# Designing an antibody Fv against a DUF3024 protein

The target is a DUF3024 domain-containing protein from Actinomycetes.

Target sequence: MAAIPELALRQIERWCAQRVPEHLQDRIRVECRPRGRAVTIVELRAPWSPQAGPDWSEQKIAQLRFDEFGIWSVWWADRNGKWLSYPDAPVASTPPALLAEIDRNPGGVFWG

Starting Fv, numbered sequentially along each chain: VH: EVTLKESGPALVKPTQTLTLTCTFSGFPFDSDEISIGWIRQPPGKALEWLANIWLSDWKKYNPSLKNRLTISKDTSKNQVVLTMTNMDPVDTATYYCARRINYRIDVWGQGTMVTVSS VL: DIQMTQSPSSLSASVGDRVTITCLASEDILVLVAWYQQKPGKAPKLLIYAADYLQSGVPSRFSGSGSGTDYTLTISSLQPEDFATYYCQQNYRYPLTFGGGTKVEIK

Modelled complex:
Amino acid sequence: MAAIPELALRQIERWCAQRVPEHLQDRIRVECRPRGRAVTIVELRAPWSPQAGPDWSEQKIAQLRFDEFGIWSVWWADRNGKWLSYPDAPVASTPPALLAEIDRNPGGVFWG
Amino acid sequence: EVTLKESGPALVKPTQTLTLTCTFSGFPFDSDEISIGWIRQPPGKALEWLANIWLSDWKKYNPSLKNRLTISKDTSKNQVVLTMTNMDPVDTATYYCARRINYRIDVWGQGTMVTVSS
Amino acid sequence: DIQMTQSPSSLSASVGDRVTITCLASEDILVLVAWYQQKPGKAPKLLIYAADYLQSGVPSRFSGSGSGTDYTLTISSLQPEDFATYYCQQNYRYPLTFGGGTKVEIK
């Protein structure tokens, strides 16, 4: 059972770090969260007012999955938070092609 | 035990529409890691993929047949339905329902033979 | 569309023989090939997936190998129950496509 390769994880982390221009990072952030053989990408937004409290809001954007065959796949979250795929979603041995797919955002499934 | 069973007519006349039902059991159809679809095989010939459907209601069709095929599902009845219009004697084949998971077709139905003749 | 060219189309062999069947994909399929066995009047049965992973319940005399576009199925010592037709299939992209089949017959 293969763990996530460290190089692949760093590619995802670097991509996430480059999503939001530096001058907006006090309001919007994109983080990757590895757990097991999956990496969940979330968007965080700063609270709008003091009455909303200090907690940032979170939205699931994508999940990258590394399977037992060494193949990465990409998944999106529906309105109920359920992970779904689509037939033409790319698979690859490394993350960059899937990260590019998230950027292309087909049908708006990743970014609202 | 995972099972898939095809049902439908054994004989269809040319130009008629074929409707095949696949009834499945023994697994939850609750993620897009699984898709259910149809593959056919004319007598003595190779296998030909027709269509697949996902939980999210995504569908893919063989592009050579796309104007003739419709796939749908009723998850409450554990059924997937294939409709194929304008049948012709060249469509005579055994039609299989099949489950695809993790880049393989791991479970096949027994198949149903459909003959198209007048 | 990805074409799968399977060879030979038929072969004759004796029990105990080593049998090798090849499948060429028209483009790189990232090891995403499956192999099926089919006996007359029966549905296909999955043997090998992801090029070299043996499906549960399949005898160890079956093995797969390959990468890129070139893939093989090997039966190390043919048994009487192995006389059948064998198909490769790419699982990389839709439309899913099969090889033309290899009929393995008794000599």

Every structure and binding outcome here is computed, and none has been measured.

## VL L30I and Y53L

What happens when VL takes L30I and Y53L? The modelled interaction gets much weaker, and the Fv can no longer be placed reliably. In the starting design, VL Leu30 rests on target Val91, while VL Tyr53 lies against target Phe69 and hydrogen-bonds to the backbone of target Glu68. A leucine side chain cannot hydrogen-bond, which may matter, but either mutation could be responsible.

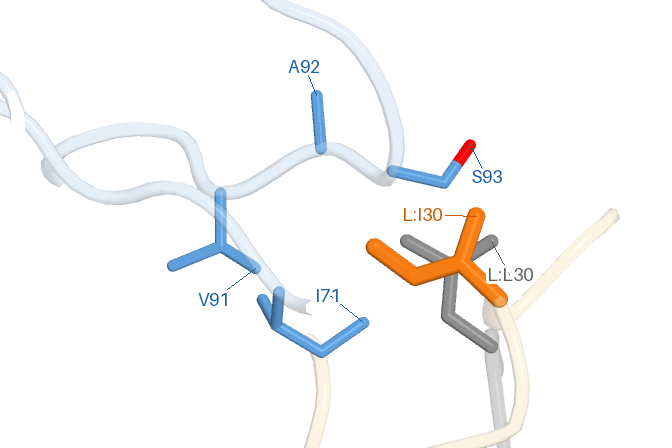
VL L30I near target Ile71 and Val91, with the old side chain gray, the new one orange and target residues blue. The close-ups each come from a single predicted structure, whose polar contacts are dashed; a bond that most other predictions lack is treated as absent in the text.

## VH W58Q and VL Y92V

How does the starting design respond to VH W58Q with VL Y92V? Its modelled interaction strengthens, making this variant the running best. VH Gln58 keeps the tryptophan's contacts with target Tyr86 and Pro87 and its hydrogen bond to the backbone of target Ser85, so the large ring seems dispensable. VL Val92 only grazes target Val91, where the tyrosine packed. These contacts do not explain the gain.

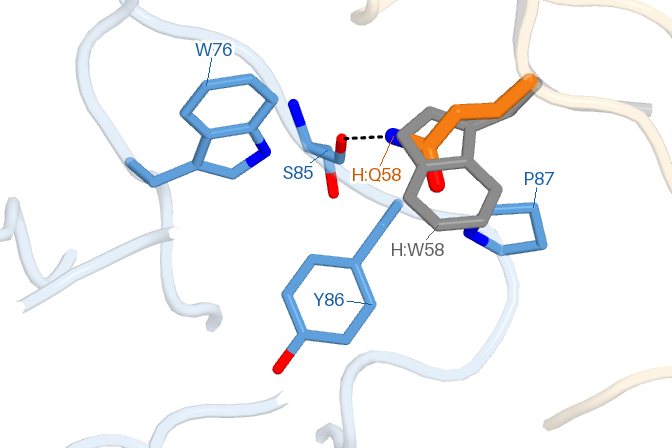
VH W58Q beside target Ser85, Tyr86 and Pro87.

## VH L55I and S56G

What do the neighbouring VH mutations L55I and S56G do? They weaken the modelled interaction relative to the running best. VH Leu55 brushes target Lys82 and VH Ser56 sits against target Leu84, whereas neither replacement holds a steady contact. Glycine removes the side chain and may also loosen the loop.

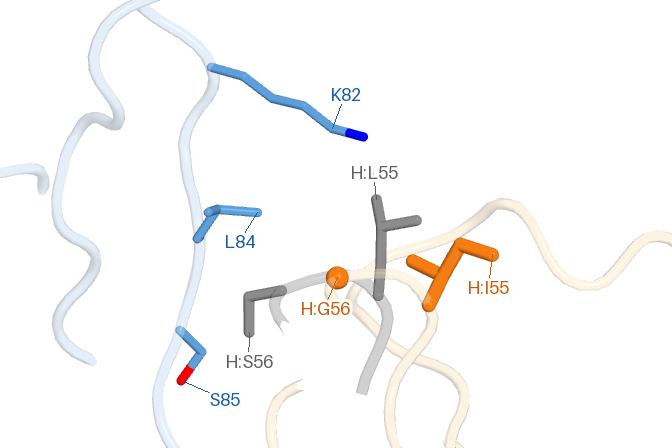
VH L55I and S56G near target Lys82 and Leu84.

## VH S56N and VL Y94R

What about VH S56N paired with VL Y94R? The predicted interaction is far weaker, with no dependable pose. Asparagine may crowd the spot where VH Ser56 meets target Leu84. Arginine puts a flexible, charged chain where the ring of VL Tyr94 meets target Pro87. Their effects cannot be separated.

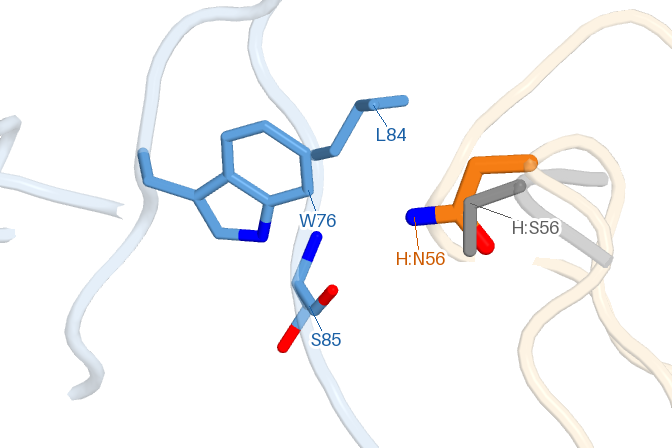
VH S56N laid onto the earlier design's pose, near target Trp76, Leu84 and Ser85.

## VH Y103D and VL Y94T

What follows from replacing two tyrosines through VH Y103D and VL Y94T? The modelled interaction weakens sharply, leaving the pose uncertain. In the running best, VH Tyr103 contacts target Phe69 and Val91, and VL Tyr94 contacts target Pro87. Short polar side chains probably cover these nonpolar surfaces poorly, and burying aspartate's charge is costly.

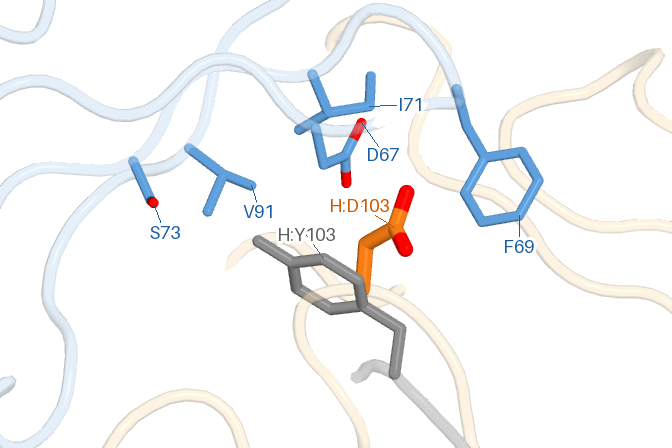
VH Y103D among target Asp67, Phe69 and Val91.

## VH D30Y and Y103L

How do VH D30Y and Y103L fare together? This variant has a much weaker modelled interaction and no settled placement. Leucine keeps VH position 103 hydrophobic but lacks the ring that meets target Phe69. VH Asp30 makes a backbone hydrogen bond with target Lys82, which a bulky tyrosine could also disturb.

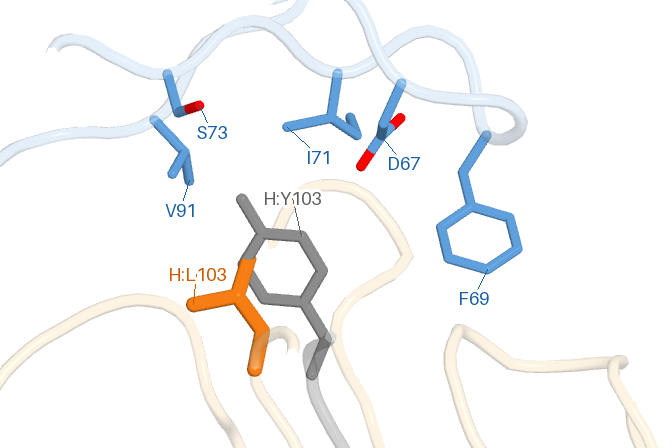
VH Y103L near target Phe69, Ile71 and Val91.

## VH D30Y and VL L30M

What if VH D30Y comes with VL L30M instead? Again the modelled interaction is far weaker, and the new contacts cannot be read reliably. VH Tyr103 is intact this time, so suspicion falls on the shared D30Y. However, flexible methionine might also fit target Val91 less well than VL Leu30 does.

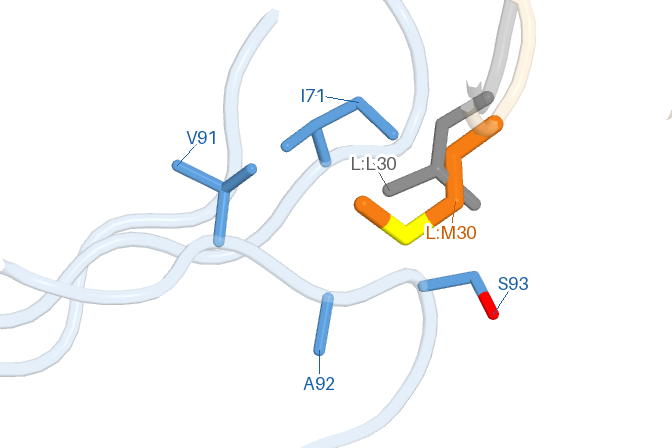
VL L30M beside target Ile71, Val91 and Ala92.

## VH S56V and Y103T

Where do VH S56V and Y103T lead? To a much weaker modelled interaction, without a trustworthy pose. Threonine is probably too short to span target Phe69 and Val91 as VH Tyr103 does, while valine adds a branch next to target Leu84.

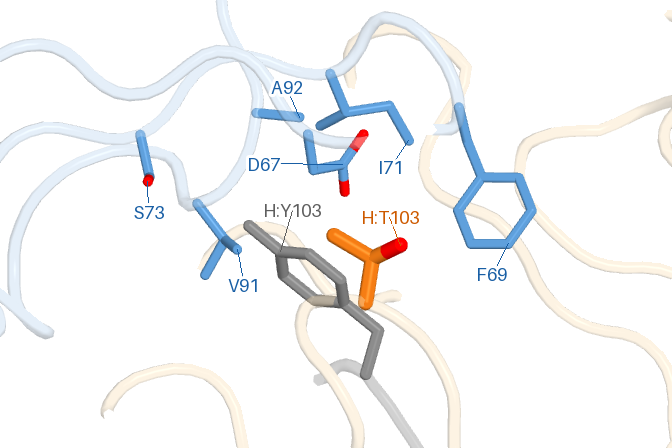
VH Y103T with target Asp67, Phe69 and Val91.

## VH E33Q with VL L30I, A50Y and V92H

What is the effect of VH E33Q alongside VL L30I, A50Y and V92H? The modelled interaction loses much of its strength, and no clear pose emerges. VH Glu33 lies against target Trp75 and forms a salt bridge with target Arg65, a pairing neutral glutamine cannot reproduce. Tyrosine may also be too large where VL Ala50 meets target Phe69. No single mutation can be blamed.

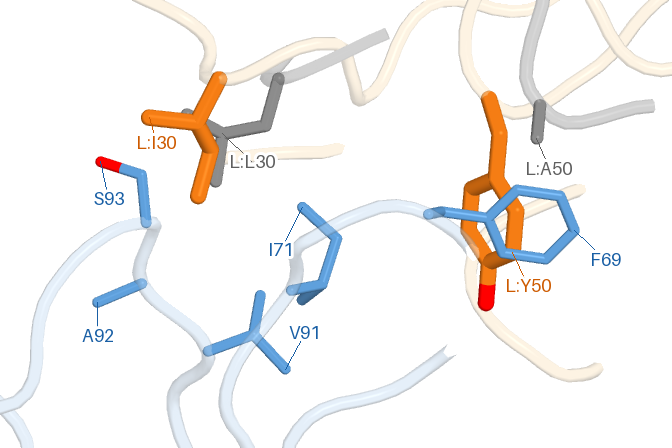
VL L30I and A50Y near target Phe69, Ile71 and Val91.

## VH D30A with VL L30R, Y49W and Y53F

How does VH D30A combine with VL L30R, Y49W and Y53F? The result is a far weaker modelled interaction and an unresolved pose. Arginine brings charge to the nonpolar contact with target Val91. VL Tyr49 and Tyr53 both touch target Phe69, so enlarging one and removing the other's hydroxyl may upset that region. Changing VH Asp30, beside target Lys82, could contribute too.

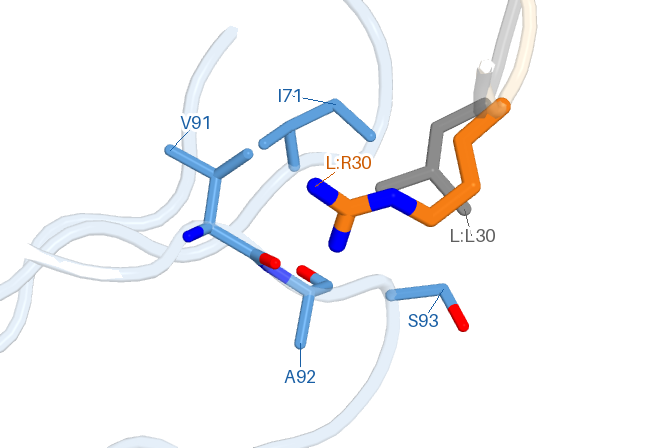
VL L30R laid onto the earlier design's pose, near target Ile71 and Val91.

## VH L55A and VL Y53R

What comes of VH L55A with VL Y53R? The modelled interaction gets stronger, and both mutations join the running best. VL Arg53 preserves the packing against target Phe69 and the backbone hydrogen bond to target Glu68, and adds a salt bridge to that glutamate. This charge pairing plausibly drives the gain, though it is not tested alone.

VH Ala55 gives up a marginal contact with target Lys82. Elsewhere, VL Val92 settles against target Val91, while VH Gln58, VH Tyr103 and VL Tyr94 lose their packing with target Tyr86, Val91 and Pro87, respectively.

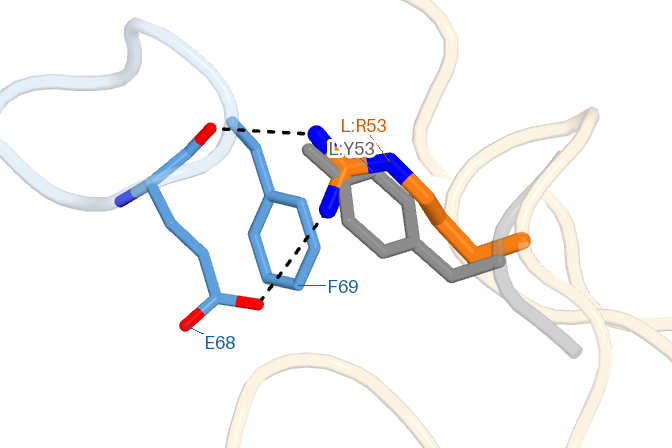
VL Y53R beside target Glu68 and Phe69.

## VH S31D, S35E and I36L with VL V31I

What changes with VH S31D, S35E and I36L plus VL V31I? A stronger modelled interaction makes this the running best. None of the original residues touches the target steadily, and among the replacements only VL Ile31 reaches it, grazing target Phe69. The benefit may be indirect, perhaps through loop shape, but these contacts leave it unexplained.

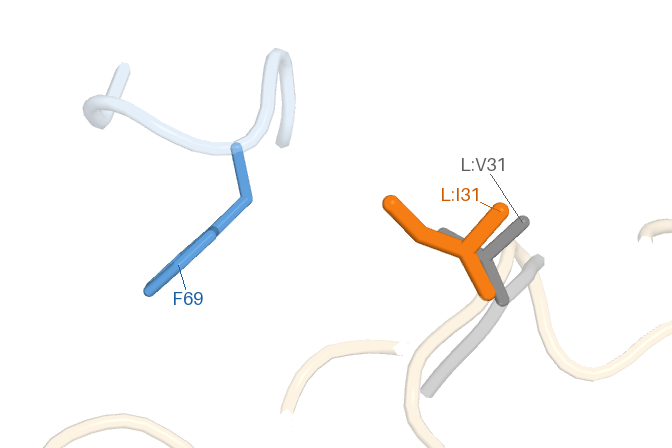
VL V31I next to target Phe69.

## VH N102I and VL V92Y

What happens when VH N102I accompanies VL V92Y, a return to tyrosine? The modelled interaction becomes much weaker. VH Ile102 loses the asparagine's light touch on target Phe69, while VL Tyr92 packs against target Val91, which valine only skims. VL Ile31 takes over from VL Leu30 against target Ile71, and VH Gln58 regains target Tyr86. Added packing evidently does not guarantee a better prediction, and the cause of the drop is unclear.

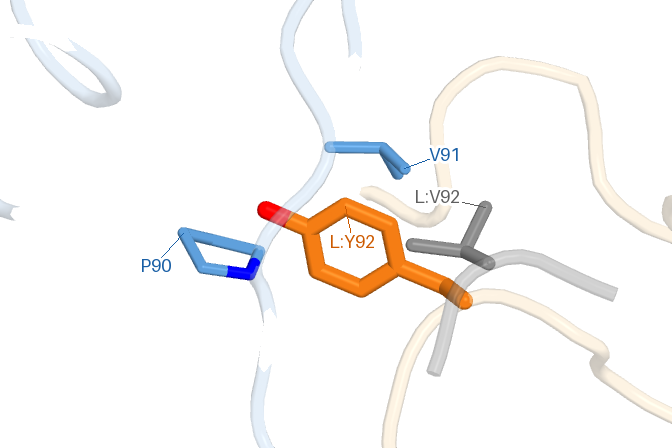
VL V92Y beside target Pro90 and Val91.

## VH N102L and VL I31L

How about VH N102L with VL I31L? This pair weakens the modelled interaction. VH Leu102 sits more fully against target Phe69 than asparagine does, while VL Leu31 loses isoleucine's faint contact with that ring. Both variants with a hydrophobic VH residue 102 fare worse, hinting that its polarity matters, although each carries another mutation.

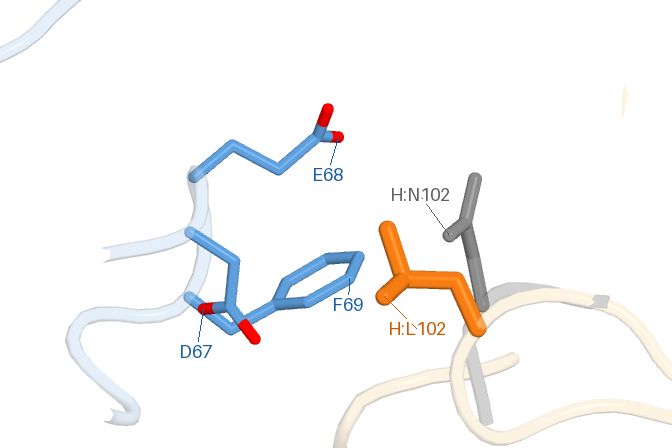
VH N102L near target Asp67, Glu68 and Phe69.

## VH Q58S and Y103H

What do VH Q58S and Y103H bring? The modelled interaction is weaker than in the running best. VH Ser58 still touches target Pro87 but loses the hydrogen bond to target Ser85. VH His103 keeps target Phe69 but lacks the tyrosine's hydrogen bond to target Asp67 and contact with target Val91, both present in the running best. The replacements may simply be too short. Packing also lapses between VH Asp32 and target Ser85, and between VL Leu30 and target Ile71.

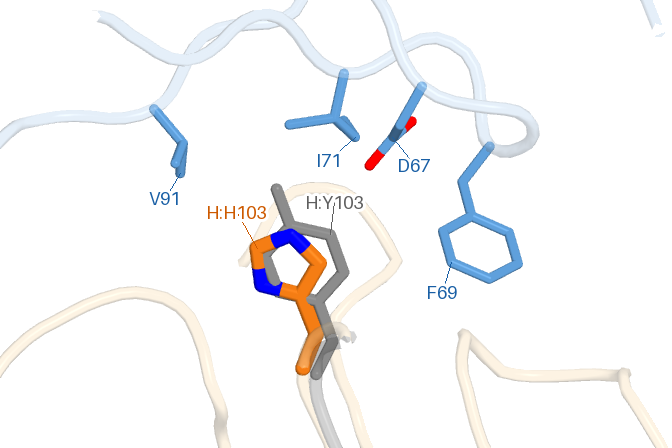
VH Y103H among target Asp67, Phe69 and Val91.

## VH E33G and VL L32Y

How does the Fv respond to VH E33G and VL L32Y? Its modelled interaction weakens greatly, and no reliable pose remains. Glycine deletes the side chain that meets target Arg65 and Trp75, while tyrosine may overfill the space where VL Leu32 touches target Ile71. Either could account for the loss.

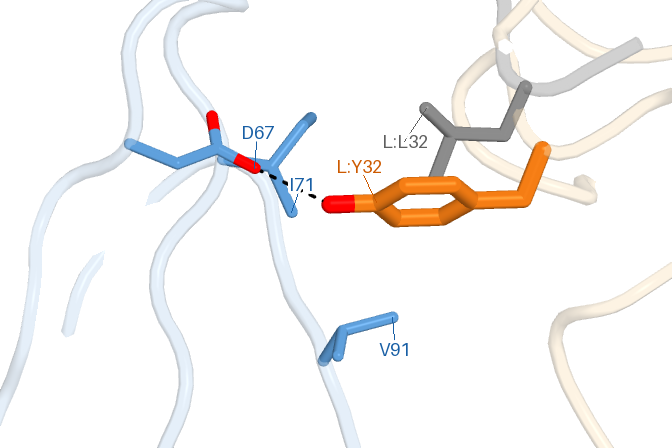
VL L32Y near target Asp67, Ile71 and Val91.

## The resulting design

The overall best carries VH S31D, S35E, I36L, L55A and W58Q with VL V31I, Y53R and Y92V. Its modelled interaction is much stronger than the starting design's, and its interface is predicted with confidence.

Final Fv: VH: EVTLKESGPALVKPTQTLTLTCTFSGFPFDDDEIELGWIRQPPGKALEWLANIWASDQKKYNPSLKNRLTISKDTSKNQVVLTMTNMDPVDTATYYCARRINYRIDVWGQGTMVTVSS VL: DIQMTQSPSSLSASVGDRVTITCLASEDILILVAWYQQKPGKAPKLLIYAADRLQSGVPSRFSGSGSGTDYTLTISSLQPEDFATYYCQQNVRYPLTFGGGTKVEIK

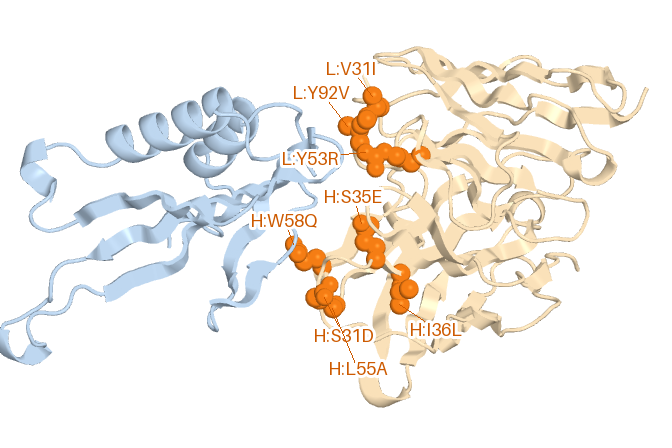
The whole final complex, with the target pale blue, the binder pale orange and side chains that differ from the start as orange spheres.

## What this target wants from a binder

Because mutations always come in groups here, preferences at single positions are inferences. Around target Phe69, the predictions favor VH Tyr103, whose ring and hydroxyl suit a nonpolar patch bordered by target Asp67, together with aromatic VL Tyr49 and small VL Ala50. Long, positive VL Arg53 serves both target Phe69 and Glu68. Aliphatic VL Leu30 and Leu32 cover target Ile71.

Elsewhere, the favored design pairs acidic VH Glu33 with target Arg65 and basic VH Lys60 with target Asp88. VH Asp32 and Gln58 hydrogen-bond to the backbone of target Ser85, VH Asp30 meets target Lys82, and small VH Ser56 fits against target Leu84. The rings of VH Trp54 and VL Tyr94 rest on target Pro87.

The predictions disfavor variants that shorten VH Tyr103, remove the charge of VH Glu33, make VH Asn102 hydrophobic, or replace VH Asp30, VH Ser56, VL Leu30 or VL Tyr94. They also lean against bulky tyrosines at VL positions 32, 50 and 92.